# Fitting a helical minibinder to a sheet on Mucin-6

An exposed β-sheet poses an awkward chemical problem. Its small nonpolar side chains offer surface to bury, but they lie among polar and charged groups that are costly to remove from water. This site on human Mucin-6 (MUC6) is such a mixture, with valines, a leucine and a methionine alongside threonines, a lysine and aspartates.

Target sequence: GHCSLEGGSFVTTFDARPYRFHGTCTYILLQSPQLPEDGALMAVYDKSGVSHSETSLVAVVYLSRQDKIVISQDEVVTNNGEAKWLPYKTRNITVFRQTSTHLQMATSFGLELVVQLRPIFQAYVTVGPQFRGQTRGLCGNFNGDTTDDFTTSMGIAEGTASLFVDSWRAGNCPAALERETDPCS

Starting binder: DTLRKLARILYWLATVLAWLAERAFEAGNFEEAFELAEYAGKLIEEAIRLAAEAIKEGDTDPETEELLKEAEKLAKEVERFIAKVAEEL

Folding the sequences together gives this model.
Amino acid sequence: GHCSLEGGSFVTTFDARPYRFHGTCTYILLQSPQLPEDGALMAVYDKSGVSHSETSLVAVVYLSRQDKIVISQDEVVTNNGEAKWLPYKTRNITVFRQTSTHLQMATSFGLELVVQLRPIFQAYVTVGPQFRGQTRGLCGNFNGDTTDDFTTSMGIAEGTASLFVDSWRAGNCPAALERETDPCS
Amino acid sequence: DTLRKLARILYWLATVLAWLAERAFEAGNFEEAFELAEYAGKLIEEAIRLAAEAIKEGDTDPETEELLKEAEKLAKEVERFIAKVAEEL
Repeated sequence: GHCSLEGGSFVTTFDARPYRFHGTCTYILLQSPQLPEDGALMAVYDKSGVSHSETSLVAVVYLSRQDKIVISQDEVVTNNGEAKWLPYKTRNITVFRQTSTHLQMATSFGLELVVQLRPIFQAYVTVGPQFRGQTRGLCGNFNGDTTDDFTTSMGIAEGTASLFVDSWRAGNCPAALERETDPCS
Repeated sequence: DTLRKLARILYWLATVLAWLAERAFEAGNFEEAFELAEYAGKLIEEAIRLAAEAIKEGDTDPETEELLKEAEKLAKEVERFIAKVAEEL
């Protein structure tokens, strides 16, 4: 399964459902029982450009009981708060520079993350077949049906991306709709 | 510039950990909540130190002072939360 975070605000789910949102928050991309130690993959979005309504991906975060890995737009990679030189390896995770413009986080548990650093910060999430039907978050549920990919954290399938995205916030941040009504945009 | 950027990353990670700590507390997982909150506190203190060092080294970007203020506020919130969780242990 493949999930992508492209441009400033575009997402394509594991079931190939595209959508767009604007928000300044950390969001849960992927939770699954297939991730060890209560693992979750998250995305950090922040304002971009001069418009208050424009936002873009600035970091990807992998959290578990053992690992707290941040890969940022500014090429700084941390684990447990310590900045790391690449390649960086734990028992189950290796982070390394794939090319001059791409970083990769490879794991032993079927998750792969590729991050494009330039010209635009983008992320590409790949999961093995064991994740089928067992994912939740912004990348959808990986069940082969795009009609319920907008399933909220409460388990409700929504018809609009904004309600779906807001349900997956990981932090105290304004709702996406509230920010899109900013008169300065 | 580098110090401000690392401080911001640590601040963002700390906000996520603090949020997860609150979720663990609400679920009754008090040991997990305590561990997450303590870790968030350590990251916030490092973010504060880095932001303050950036200013001392001549960083005049107003975002750096704003980050320092936000980090100090979050540190107080996390400290109070840690005390609250400790009462449940």

All structures and binding outcomes described here were computed, and none has been measured.

In the starting model, binder helix 1 lay against the target's strands. Its I9 touched target V70, S72 and V76, its W12 met target V44, D46 and V58, and its V16 covered target T26, M42 and L63. Binder W19 reached target I28, A170 and G171, while helix 2 contributed Y39. Each trial altered the best design so far, called the reference, and was compared with it.

## Trial 1: I9->V and E46->Y

Binder I9 rested on target V70, S72 and V76, whereas E46, in helix 2, had no lasting contact. With I9->V and E46->Y together, predicted binding was essentially unchanged, and neither was kept. V9 retained only target V70, and Y46 grazed target G81. A paired change cannot show whether both parts were neutral or one offset the other.

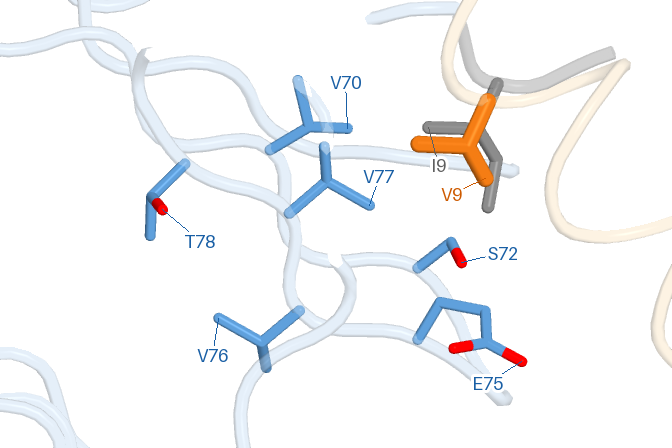
I9->V beside target V70, S72, V76 and T78, with the old side chain gray, the new one orange and target residues blue. In every panel, a dashed line is a polar contact in that particular model; the discussion ignores those that don't recur across predictions.

## Trial 2: D1->S and R49->K

Neither D1, at the binder's N-terminus, nor R49, in helix 2, consistently reached the target. Predicted affinity rose with D1->S and R49->K, and this design became the reference. The new residues also stayed off the interface, so contacts do not explain the gain, and neither change can be credited alone.

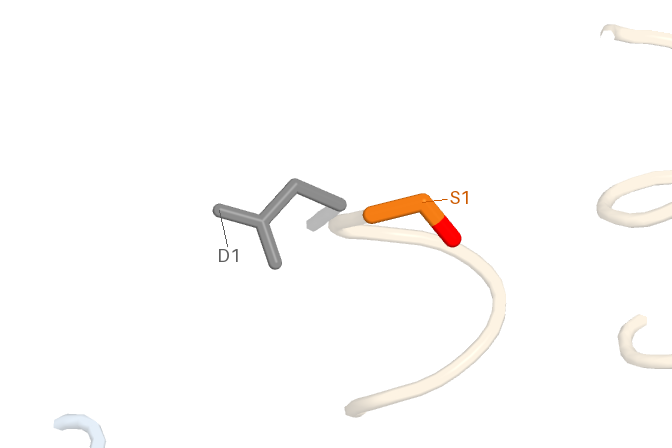
D1->S, with no target residue near enough to draw.

## Trial 3: T15->S, Y39->E and E46->Y

Binder T15, in helix 1, brushed target G171, and E46 had no regular partner. Y39 lay against target K68 and N80 and hydrogen-bonded to the latter's backbone. The three changes were predicted to be harmful and were discarded.

E39 formed a salt bridge with target K68, S15 settled on target G171, and Y46 met target G81. Binder L13 gained target L63, but K5 lost its packing on target D74, and I9 lost target S72 and V76. The new interactions may not have repaid this loosening of helix 1.

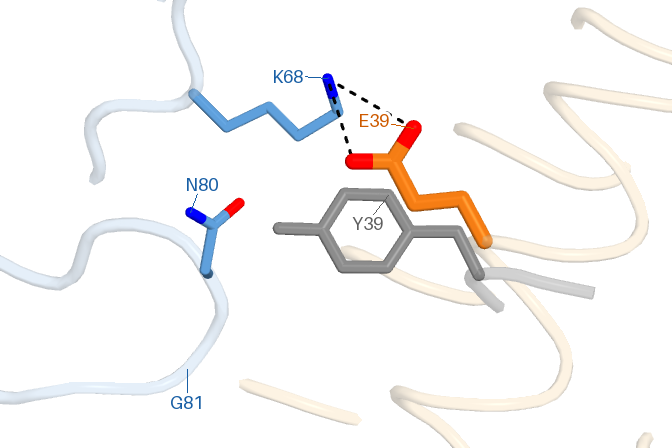
Y39->E with target K68, N80 and G81.

## Trial 4: L20->E

L20->E put a carboxylate in helix 1 where leucine had lightly touched target L63. Predicted binding was weaker, so the reference stood. E20 lay against L63 and the binder shifted. It gained contacts, including a salt bridge from R8 to target D46, while I9, V16 and W19 lost target V70, T26 and G171, respectively. The cost of dehydrating a charge beside a nonpolar residue may have driven the rearrangement.

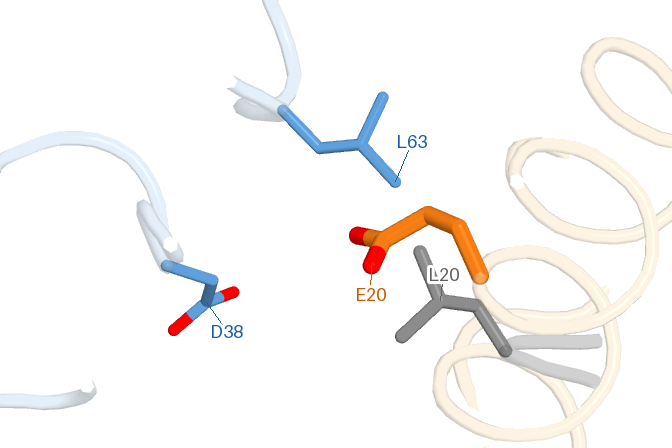
L20->E near target D38 and L63.

## Trial 5: E70->I

Binder E70, in helix 3, had no stable target contact. E70->I was predicted to be neutral and was not adopted. Binder L6 picked up target A83 and L13 picked up target V70, but I70 itself found no partner, which probably left its added hydrophobic surface unused.

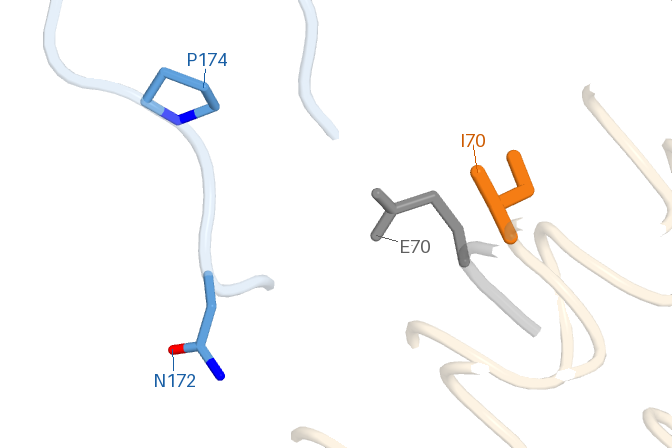
E70->I with target N172 and P174.

## Trial 6: I9->V

I9->V, now alone, removed one carbon from the binder side chain lying over target V70, S72 and V76. The result was a predicted gain, and V9 entered the reference. Valine kept target V70 and V76 and exchanged S72 for T78, suggesting that a shorter branched group sat more comfortably on these strands. In trial 1, E46->Y or the different background may have hidden this benefit.

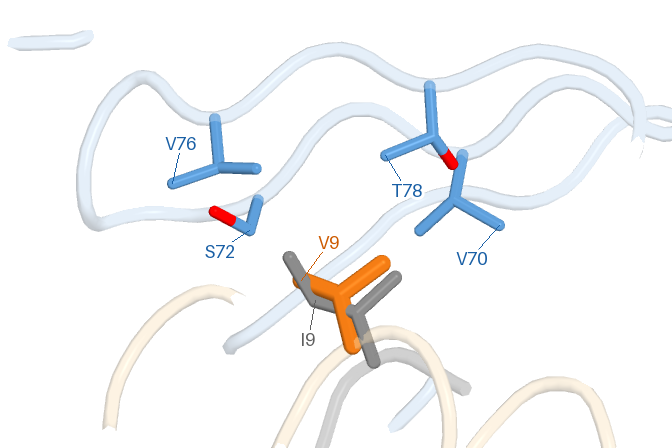
I9->V among target V70, S72, V76 and T78.

## Trial 7: L6->I, R8->K and E63->Q

In binder helix 1, L6 skimmed target V76 and T78, and R8 formed a salt bridge with target D74. E63, in helix 3, lay outside the interface. Predicted affinity held level, and the set was dropped. I6 brushed target V76 and A83, K8 paired with target D46, and Q63 remained free. Binder E32 also gained a salt bridge to target R65. Rearranging surface ion pairs may have been worth little, since water competes for them.

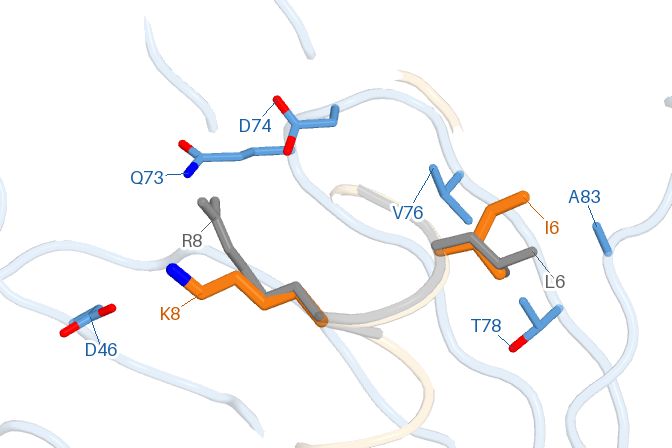
L6->I and R8->K with target D46, D74, V76, T78 and A83.

## Trial 8: V9->H and V16->W

Both binder valines faced the sheet, V9 on target V70, V76 and T78, and V16 on target T26 and M42. V9->H with V16->W brought a large predicted loss and was rejected. The binder could no longer be placed reliably, so no new contacts can be described. Rings were probably too bulky for one or both positions, and burying histidine's polar atoms could have added to the cost.

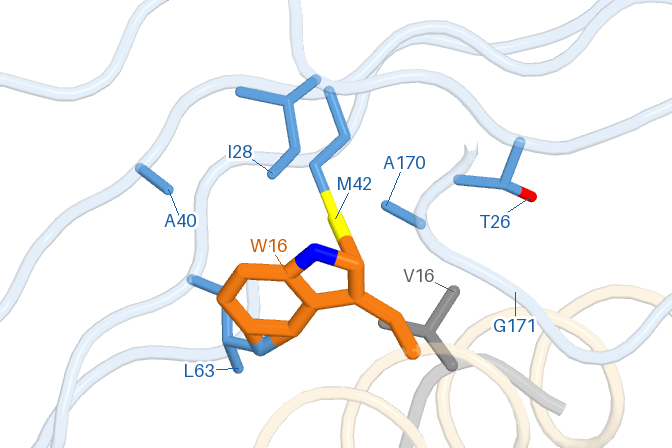
V16->W with target T26, I28, M42 and L63.

## Trial 9: R8->K

R8->K preserved the positive charge that paired with target D74. The change was predicted to be harmless but offered no advantage, so R8 stayed. K8 made only glancing contact with D74, while binder Y11, T15 and V16 gained target P174, N172 and L63, respectively. That packing may have balanced the missing salt bridge.

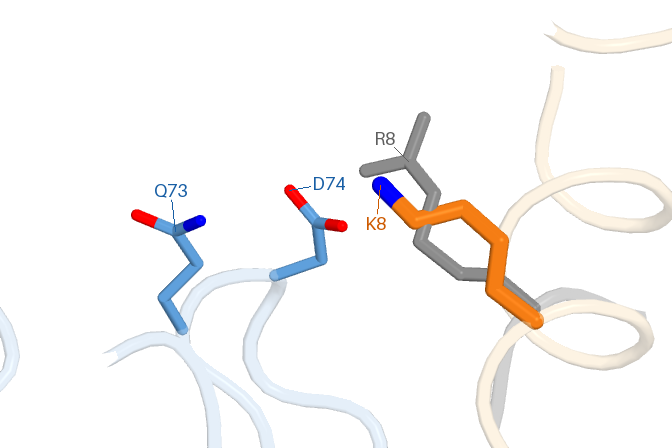
R8->K beside target Q73 and D74.

## Trial 10: L6->I

L6->I moved the branch point of a binder side chain that only skimmed target V76 and T78. Predicted binding was slightly stronger, and I6 joined the reference. It lightly touched target V76 and A83, and binder V16 gained target L63. A subtle resettling of helix 1 could account for this small benefit, which had not appeared alongside the other changes of trial 7.

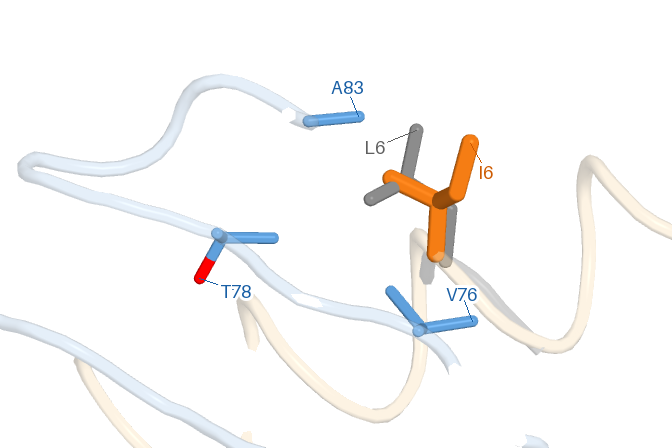
L6->I near target V76, T78 and A83.

## Trial 11: T15->A

T15->A removed a hydroxyl and a methyl group from a helix 1 residue with no persistent target contact in this reference. Predicted affinity fell, and threonine was retained. A15 had no such contact either, leaving the loss unexplained by the interface.

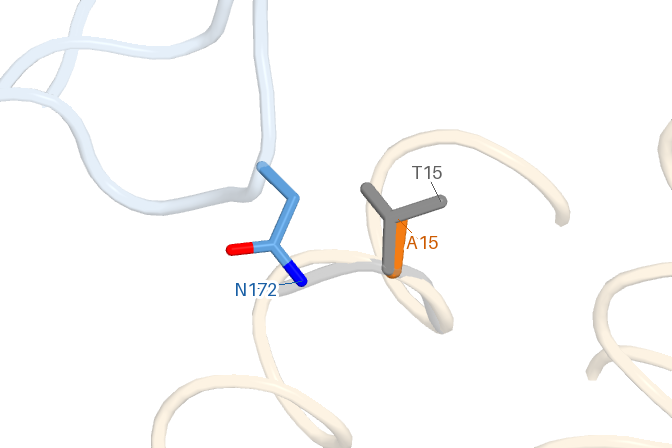
T15->A with target N172.

## Trial 12: A52->E

A52->E added a charge to binder helix 2, away from the target. Predicted binding scarcely moved, and the reference remained. E52 found no partner. Elsewhere, binder V16 lost target L63 and binder E70 approached the like-charged target E178, apparently at little net cost.

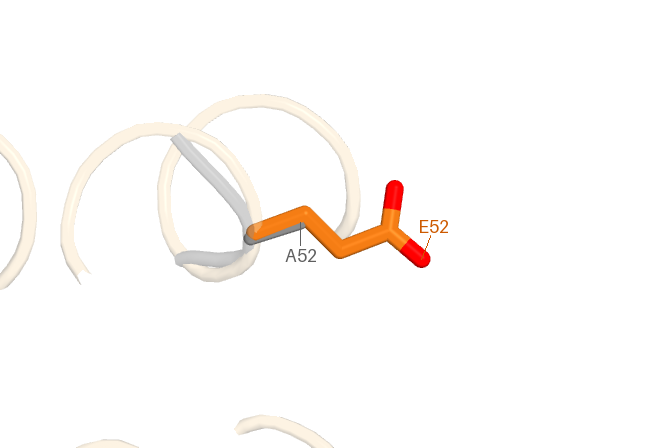
A52->E, with no target residue within drawing range.

## Trial 13: L13->Y and Y39->N

Binder L13, in helix 1, lay on target K68 and V70. Y39 also leaned on K68 and hydrogen-bonded to the backbone of target N80. Together, L13->Y and Y39->N were predicted to be strongly deleterious, and neither was kept.

Y13 touched target L63, K68 and N80 but left V70, and N39 fell out of contact. Binder L17 lost target K68, and V16 lost target L63. Disrupted packing around the lysine is a plausible cause, although the two changes were not separated.

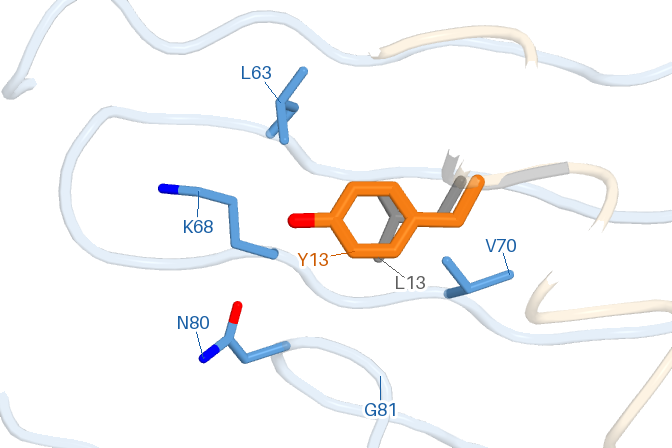
L13->Y among target L63, K68, V70, N80 and G81.

## Trial 14: Y39->E

Y39->E alone replaced the binder tyrosine that covered target K68 and bonded to the N80 backbone. There was no clear predicted gain or loss, so tyrosine stayed. E39 both packed against K68 and formed a salt bridge with it, while binder E32 paired with target R65. These interactions may have compensated for the ring and its hydrogen bond. This suggests that Y39->E was not solely responsible for the loss in trial 3.

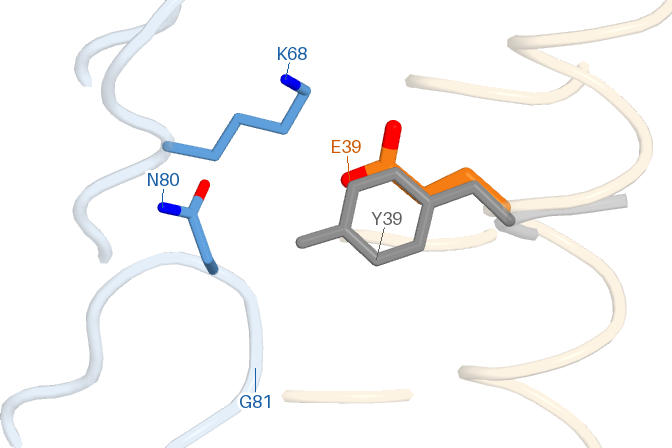
Y39->E beside target K68, N80 and G81.

## The final design

The best design came from trial 10 and carried D1->S, L6->I, I9->V and R49->K. Its predicted binding was far stronger than the starting binder's, and its interface was modelled with confidence.

Final sequence: STLRKIARVLYWLATVLAWLAERAFEAGNFEEAFELAEYAGKLIEEAIKLAAEAIKEGDTDPETEELLKEAEKLAKEVERFIAKVAEEL

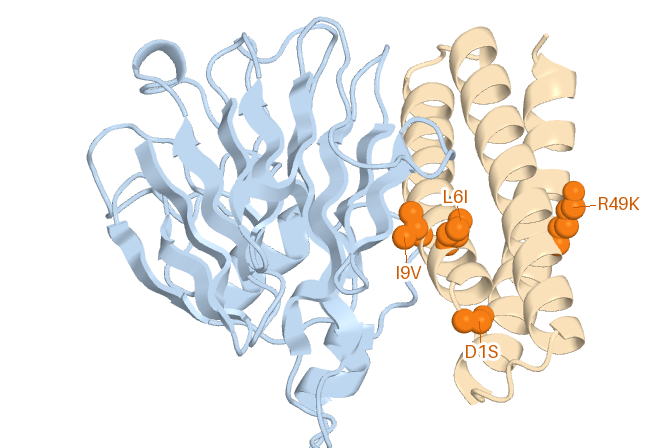
The final complex, with the target pale blue, the binder pale orange and side chains that differ from the start as orange spheres.

## What this target wants

The predictions favor a nonpolar helix face with compact side chains against the sheet: binder V9 on target V70, V76 and T78, and binder V16 on target T26, M42 and L63. Isoleucine was slightly preferred at binder position 6. Binder W12 covered target V44, V58 and A59, W19 met target A170 and G171, and K5 and L10 touched target D74 and G81, though these four were never varied.

The models also favor keeping target K68 surrounded by binder L13, L17 and residue 39, where tyrosine and glutamate served about equally. They argue against glutamate at binder position 20, alanine at 15, and the pairs H9 with W16 and Y13 with N39. S1 and K49 are worth keeping together despite their unexplained benefit, whereas no design that added a salt bridge had stronger predicted binding.